# Mutating a minibinder against a phage SprT-like protein

Target, a SprT-like domain-containing protein from an uncultured Caudovirales phage: MHIKTSGKPDKVPLKLCKEAVKFYGRKLLKEKLYHKISVTLYFEEFDKRDKNIAYCEWEYDNDRSKNFIIAVNKRLNKKQTLLSLAHEMVHLKQYATGELKDYLVKPNKSRWKGEIHNLDEIDYWDHPWEIEAHGREPGLYYRFVMMLKEQNLNAQRRKNSRM

Starting minibinder, 77 residues: DISEIFRRMSMDDLERVLNALVAYVRSRGSKDPEIIELSRALAKLLASPESDMPHEAERRKRHLIRLGRALIRALSR

Computed backbone of the complex, before any changes:
């Protein structure tokens, strides 16, 4: 996976965000597809009244492209940032695999696993792609945190064993 | 980036700019099918009411930005 960045988060190291996106990608994507993906992470200030904290979309509005944008509100705390990245990486997987398709000129339509859904008739919380993203997000985040803790413990054990 | 510029606007300013963009395309009478389709989709979305539901309102704003960006890129080629 190739990662470009623009801006920085206020409350979490940029390097940690890049490591999280790589980790989530390896959990969500098969090896060949993982290596074809290019993502640009935008850390931006969102409008104070805007309740949107992150999103994922195709970079060039082309559903055959493996080039994606993930934008995240730079003001989120560390945990919220890493959870939002997990959520948007699930959407990246859904787009990249063809499970989910948006229609730029028909914004009230989405195709999920070959079926067209009219978004005017379905509540957000009943969208199958959002159910998956919310369902997988906490587990992806906790697995990343546990991997970091294990790496730190192993580094300390190696340091201590040399004494 | 065009999306960042649009995202920083108030909704009133964003809609004003996008309506002006649609009017510009209409006045020029483009024959490009992509420009016609994008302009129609943008005009239709601008005419739709903003939802009281936060997620639906955020989805509408995001799509307005995407259509505006795509239309500007098509006009710039």
């Amino acid at each position: 996976m190739h990662i470009k960045t623009s801006g920085k988060p206020d409350k979490v190291p940029l390097k940690l965000c890049k490591e999280a996106v790589k980790f989530y990608g390896r959990k969500l994507l098969k090896e060949k597809l993982y290596h074809k993906i290019s993502v640009t992470l935008y850390f931006e200030e969102f409008d104070k009244r805007d309740k949107n904290i992150a999103y994922c979309e195709w970079e060039y509005d082309n559903d055959r492209s493996k080039n994606f944008i993930i934008a995240v509100n730079k003001r989120l705390n560390k945990k919220q940032t890493l959870l939002s990245l997990a959520h948007e990486m699930v959407h990246l997987k859904q787009y990249a695999t063809g499970e989910l398709k948006d229609y730029l000129v028909k914004p009230n339509k989405s195709r999920w696993k070959g079926e067209i859904h009219n978004l005017d008739e379905i509540d957000y919380w009943d969208h199958p792609w959002e159910i998956e993203a919310h369902g997988r997000e906490p587990g992806l985040y906790y697995r990343f945190v546990m991997m970091l803790k294990e790496q730190n413990l192993n580094a300390q054990r190696r340091k201590n064993s040399r004494m | 980036d065009i999306s960042e510029i649009f995202r920083r606007m108030s909704m009133d300013d964003l809609e004003r700019v996008l309506n002006a963009l649609v009017a510009y395309v209409r006045s020029r009478g483009s024959k490009d099918p992509e420009i016609i389709e994008l302009s129609r989709a943008l005009a239709k979305l601008l005419a739709s009411p903003e939802s009281d539901m936060p997620h639906e309102a955020e989805r509408r704003k995001r799509h307005l930005i995407r259509l505006g960006r795509a239309l500007i890129r098509a006009l710039s080629r």

The target site combined acidic residues (E57, D61, D102), a nonpolar loop (L104, V105, P107) and aromatic side chains (Y55, Y124, W125). The binder met it mainly through helix 4, with helix 3 against the nonpolar loop and helix 1 beside target E44. All structures and binding effects were computed, not measured.

## Round 1: D1->Q + R62->E + R69->Y

With D1->Q + R62->E + R69->Y included, the binder was predicted to underperform the starting design. No reliable pose emerged. Binder D1 had hydrogen-bonded to target Y42, R62 had rested on target Y55, and R69 had paired with target E57 and D61. Removing positive charge beside these acids probably hurt, though no mutation was isolated.

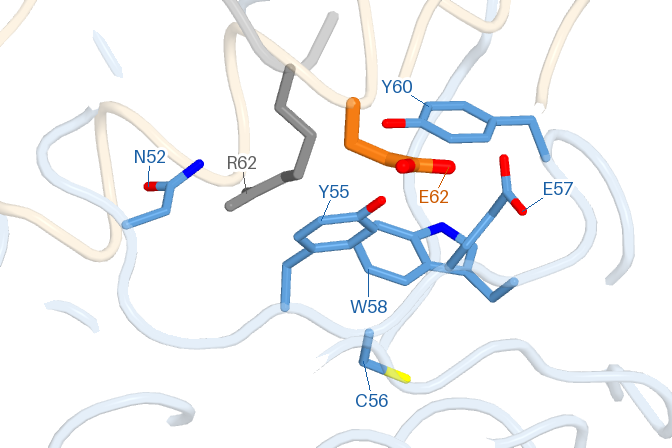
R62->E near target Y55 and E57, with the old side chain gray, the new one orange and target residues blue. These views use one predicted model apiece and draw its polar contacts as dashes; the text follows the consensus of the predictions, so the two can differ.

## Round 2: E4->D + H55->Y + E58->R

As a result of E4->D + H55->Y + E58->R, predicted affinity fell sharply. Binder E4 had lain beside target E44, H55 against target Y124 and W125, and E58 had hydrogen-bonded to the target backbone at K51 and N52. The variant could not be placed with confidence, so the cause stayed unresolved.

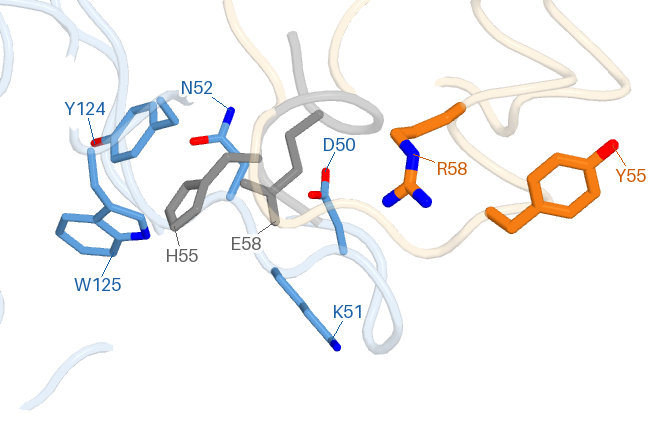
E58->R and H55->Y, overlaid on the earlier pose, near target K51, N52, Y124 and W125.

## Round 3: E56->M

Introduced into helix 4, E56->M was a predicted improvement for binding and was carried forward. The glutamate had made no lasting contact, whereas methionine lay against target Y124 and H127. Binder M53 also gained contact with target Y124 and W125. A flexible, nonpolar side chain plausibly suited these rings well enough to outweigh losses elsewhere, including binder R69's salt bridge to target E57.

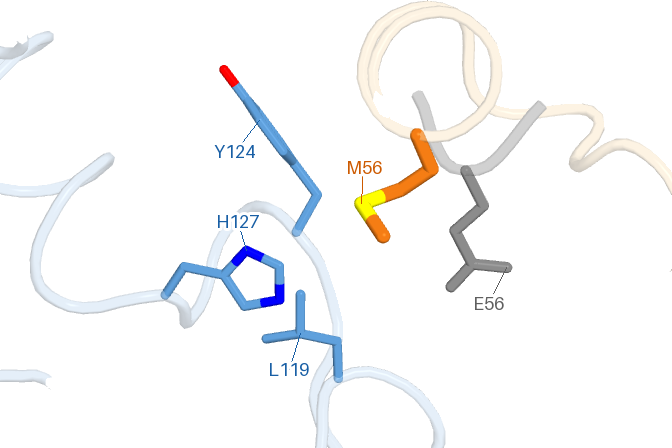
E56->M beside target L119, Y124 and H127.

## Round 4: A41->L + P54->Q + A70->M

As long as it carried A41->L + P54->Q + A70->M, the binder was expected to trail the running best by far. Binder A41 had touched target V105, P54 had met target K51, and A70 had grazed target D61 and L104. Larger side chains may have crowded the interface, but there was no dependable pose to check.

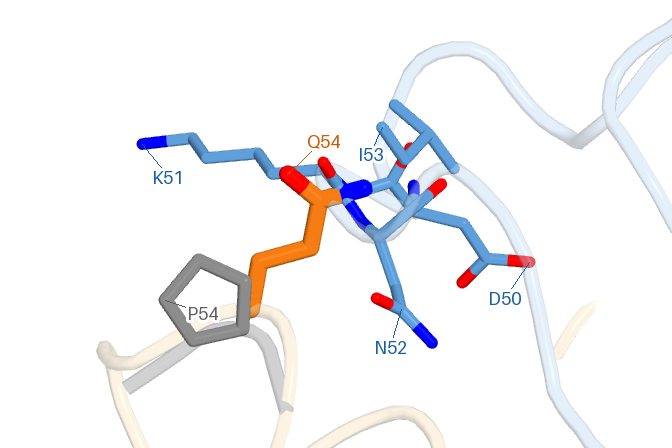
P54->Q, overlaid on the earlier pose, near target K51 and I53.

## Round 5: L45->Y + M56->E + E58->M

Following L45->Y + M56->E + E58->M, computed affinity decreased. Binder Y45 kept the contact with target P107, and M58 kept target N52 but lost target Y55. Restoring binder E56 gave up target Y124 and H127, and binder M53 also left the aromatic patch. Given round 3, that reversal was the likeliest cause.

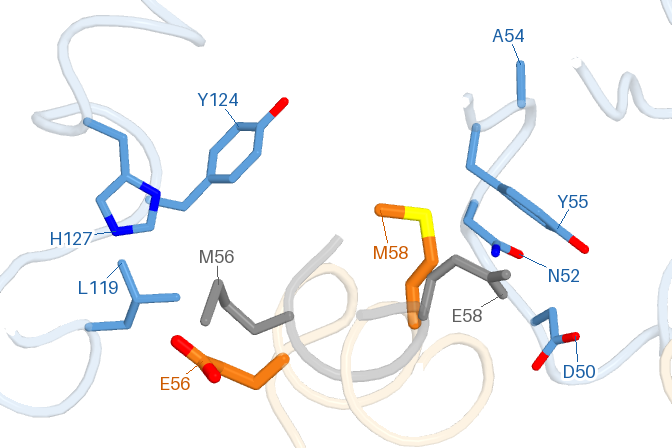
E58->M and M56->E near target N52, Y55, Y124 and H127.

## Round 6: D12->M

In helix 2, D12->M improved modelled binding and joined the running best. It removed a salt bridge to target R49 and made no stable contact of its own. Elsewhere, binder H55 gained target W125, and binder R69 recovered its bridge to target E57. The contacts at position 12 did not explain the gain.

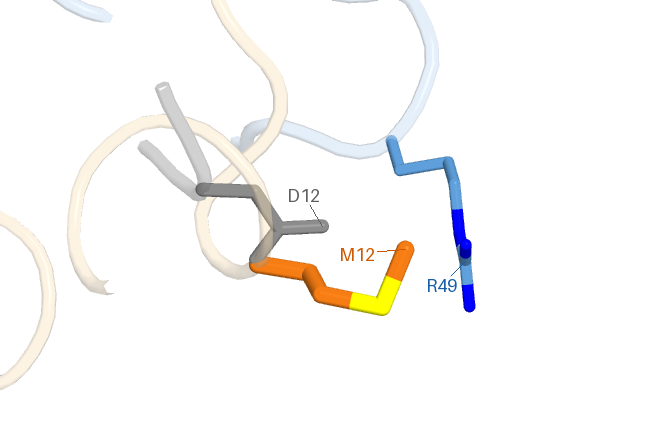
D12->M near target R49.

## Round 7: A41->F

With A41->F present, the binder was predicted to fall far short of the running best. Alanine in helix 3 had sat against target V105, and phenylalanine left no trustworthy pose. The helix probably approached the target loop too closely to admit a ring.

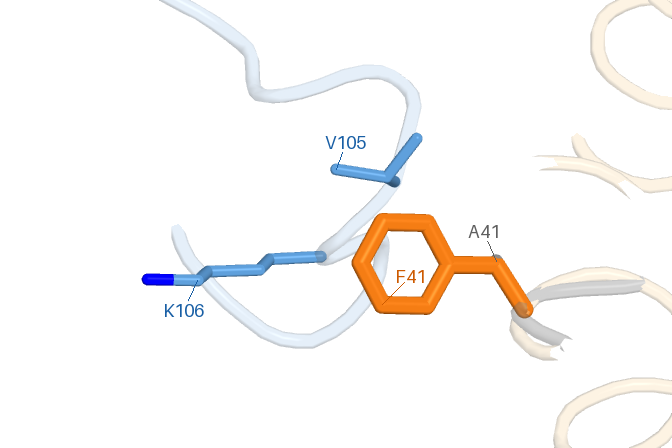
A41->F, overlaid on the earlier pose, beside target V105 and K106.

## Round 8: R7->Q + H63->N

As a result of R7->Q + H63->N, predicted affinity dropped steeply, and the binder's placement became uncertain. Binder R7 had formed a salt bridge with target E44 and contacted target F46 and Y55, while binder H63 had rested on target P107. The shorter, neutral amides may have lacked the necessary charge or reach.

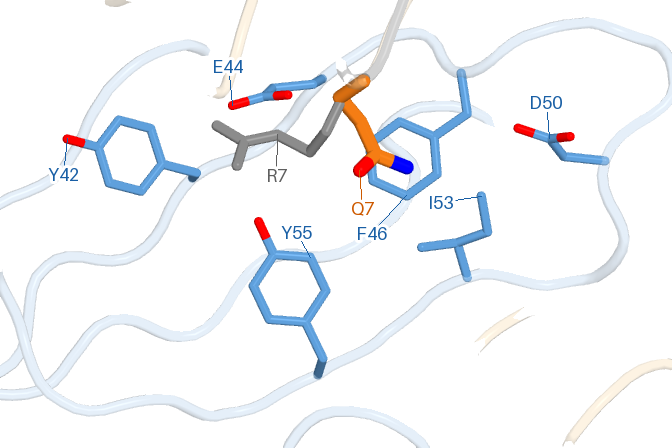
R7->Q, overlaid on the earlier pose, near target E44, F46 and Y55.

## Round 9: R8->G

Introduced into helix 1, R8->G was about neutral for predicted binding and was not kept. The arginine had only brushed target E45, and glycine made no persistent contact. Neighbouring contacts rearranged, but this side chain appeared to contribute little.

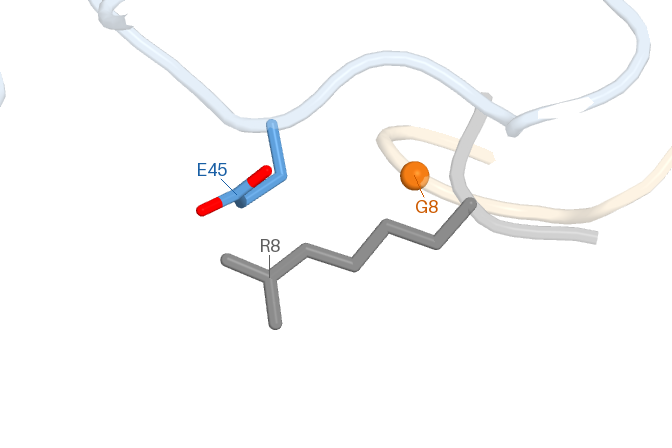
R8->G near target E45.

## Round 10: K61->R

With K61->R included, the binder was expected to track the running best closely, and the lysine stayed. Binder K61 had paired with target D50, whereas arginine sat near the like charge of target R49. The lack of a clear penalty suggested that this salt bridge mattered little.

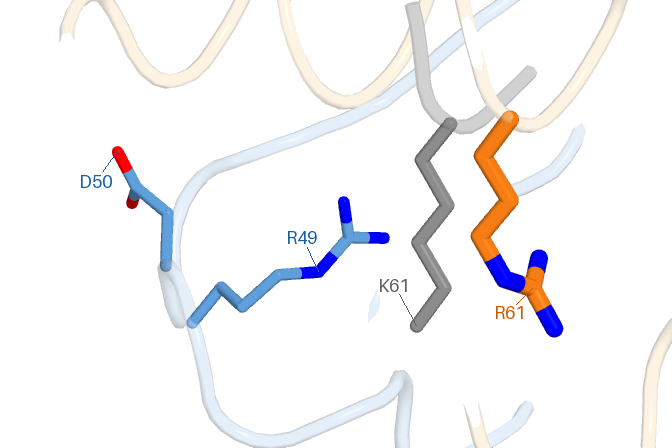
K61->R beside target R49 and D50.

## Round 11: M53->N + R73->V

After M53->N + R73->V, computed affinity increased, and both mutations were retained. Binder N53 only skimmed target Y124 and W125, where methionine had packed, and V73 lost a marginal contact with target Y60 and D61. Meanwhile, binder H55 traded target W125 for packing against target I53 and a hydrogen bond to target Y124. The benefit may have come from this resettling, with neither mutation separable from the other.

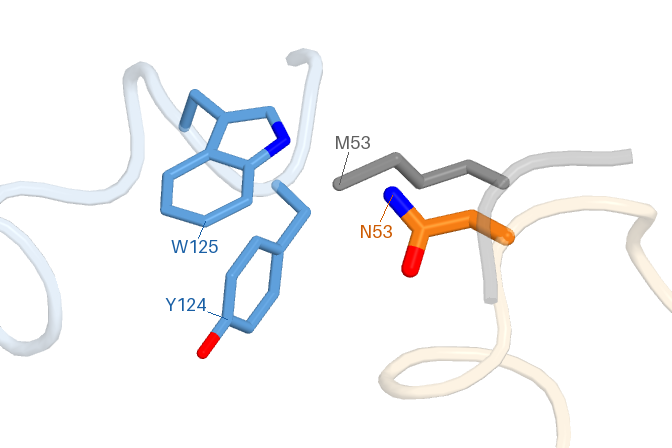
M53->N beside target Y124 and W125.

## Round 12: E4->A + L45->Y + R69->K

Introduced together, E4->A + L45->Y + R69->K were a setback for predicted binding. Binder position 4 remained peripheral, and Y45 still met target P107. Binder K69 lost the arginine's packing and backbone hydrogen bond with target Y60. That loss, or tyrosine's extra bulk, could have been responsible.

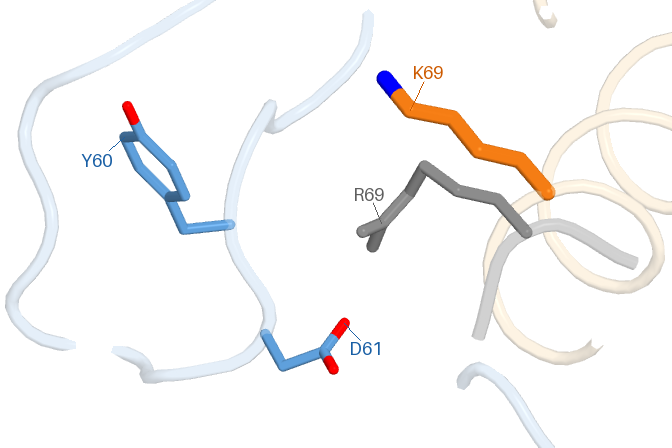
R69->K near target Y60 and D61.

## Round 13: R7->K + R62->E + R66->N

As long as R7->K + R62->E + R66->N were included, the binder was predicted to underperform badly. No credible pose remained. Binder R7 had paired with target E44, R62 with target D102, and R66 with target D61 and D102. Reversing one charge and removing another probably spoiled the match to the acidic patch.

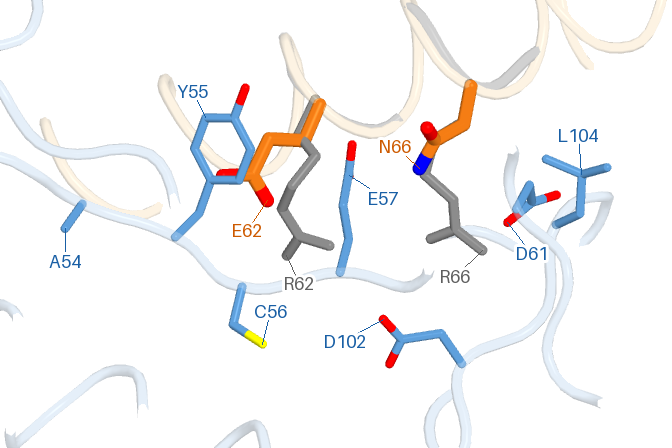
R66->N and R62->E, overlaid on the earlier pose, near target E57, D61 and D102.

## Round 14: R62->I

As a result of R62->I, modelled affinity decreased. Isoleucine preserved the packing against target Y55 and E57 but could not form the salt bridge to target D102. This single mutation suggested that position 62 needed charge as well as bulk.

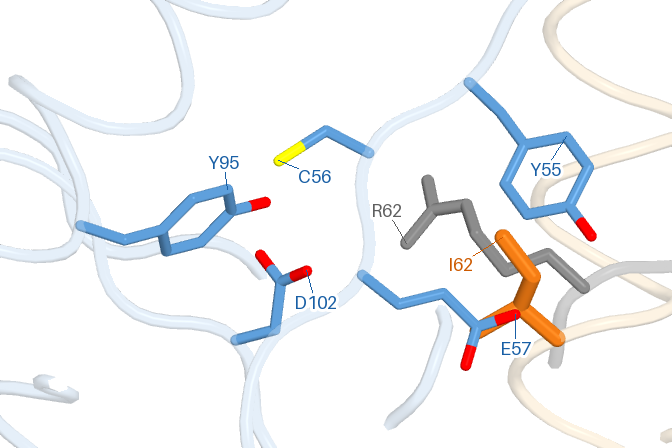
R62->I near target Y55, E57 and D102.

## Round 15: E4->A + L38->I + E58->M

In this binder, E4->A + L38->I + E58->M improved predicted binding and gave the new running best. Binder A4 made no steady contact, and I38 exchanged leucine's packing against target L104 for a light touch on target V105. Binder A70 now met target L104. Binder M58 retained target F46, I53 and Y55 and added target D50. Methionine plausibly suited this largely nonpolar patch, edged by an acid, better than glutamate did. It was never tested alone, however, and had also appeared in round 5's losing combination.

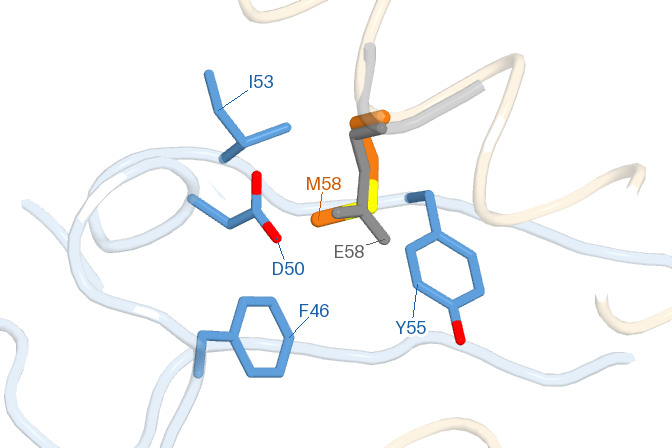
E58->M among target F46, D50, I53 and Y55.

## Round 16: N53->W

With N53->W in place, the binder was expected to lag far behind the running best. The loop asparagine had by now settled against target Y124, whereas tryptophan only grazed target D123. The rigid ring may have fitted poorly where asparagine and flexible methionine had both been accommodated.

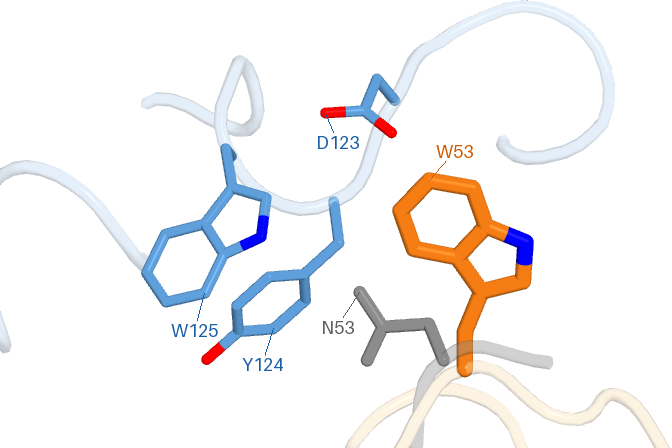
N53->W near target D123, Y124 and W125.

## Round 17: D1->L + R8->K + M11->W

After D1->L + R8->K + M11->W, predicted affinity roughly held, and the mutations were not adopted. Binder W11 packed against target D47, R49 and D50 and hydrogen-bonded to the last. Binder L1 lost the hydrogen bond to target Y42, and K8 stayed marginal. Gain and loss may have cancelled.

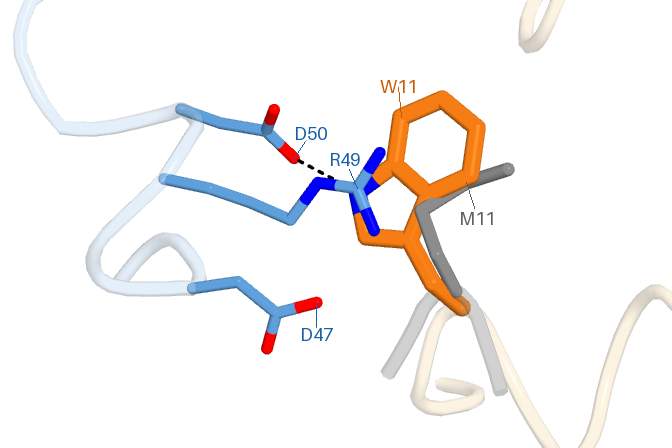
M11->W beside target D47, R49 and D50.

## Round 18: A41->Y

Introduced into helix 3, A41->Y was a large setback for computed binding. Tyrosine contacted target V105 as alanine had, so the contacts alone did not explain the drop. Together with the phenylalanine and leucine variants, it suggested limited room at this position.

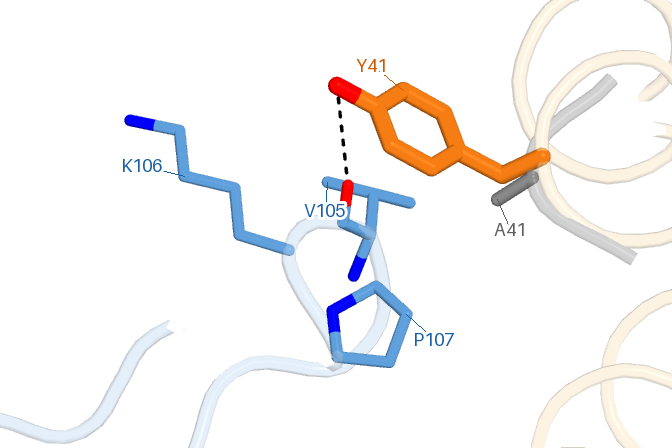
A41->Y beside target V105, K106 and P107.

## The final design

The overall best came from round 15 and was predicted to bind far better than the start. It carried E4->A + D12->M + L38->I + M53->N + E56->M + E58->M + R73->V.

Final sequence: DISAIFRRMSMMDLERVLNALVAYVRSRGSKDPEIIEISRALAKLLASPESDNPHMAMRRKRHLIRLGRALIVALSR

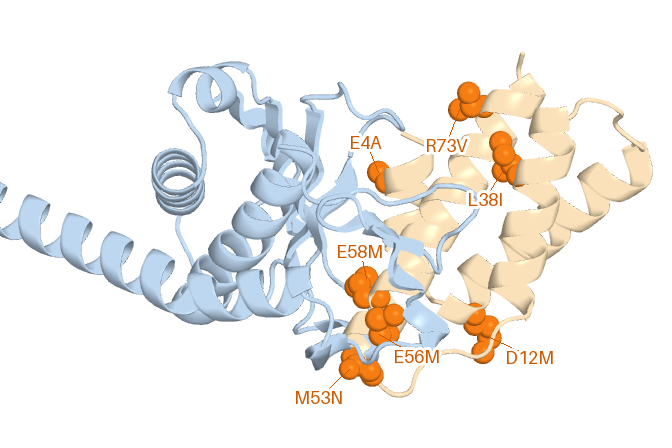
The final complex, with the target pale blue, the binder pale orange and side chains that differ from the start as orange spheres.

## What this target wanted from a binder

The predictions favored an interface carried by helix 4, with nonpolar side chains facing the target's rings and arginines facing its acids. Binder M56 against target Y124 and H127 had the clearest support, while M58 against target F46, I53 and Y55 won only in combination. Binder H55 hydrogen-bonded to target Y124. Binder R59, R62 and R66 formed salt bridges across the patch containing target E57 and D102, although only R62 was tested alone.

At the target's nonpolar loop, the predictions favored a small alanine at binder position 41, with binder L45, H63, L67 and A70 completing the packing. They argued against aromatic rings at binder position 41, tryptophan at 53, glutamate at 56 and loss of positive charge at 62. Binder R7, R66 and R69 were changed only in losing combinations, which made keeping them the cautious choice.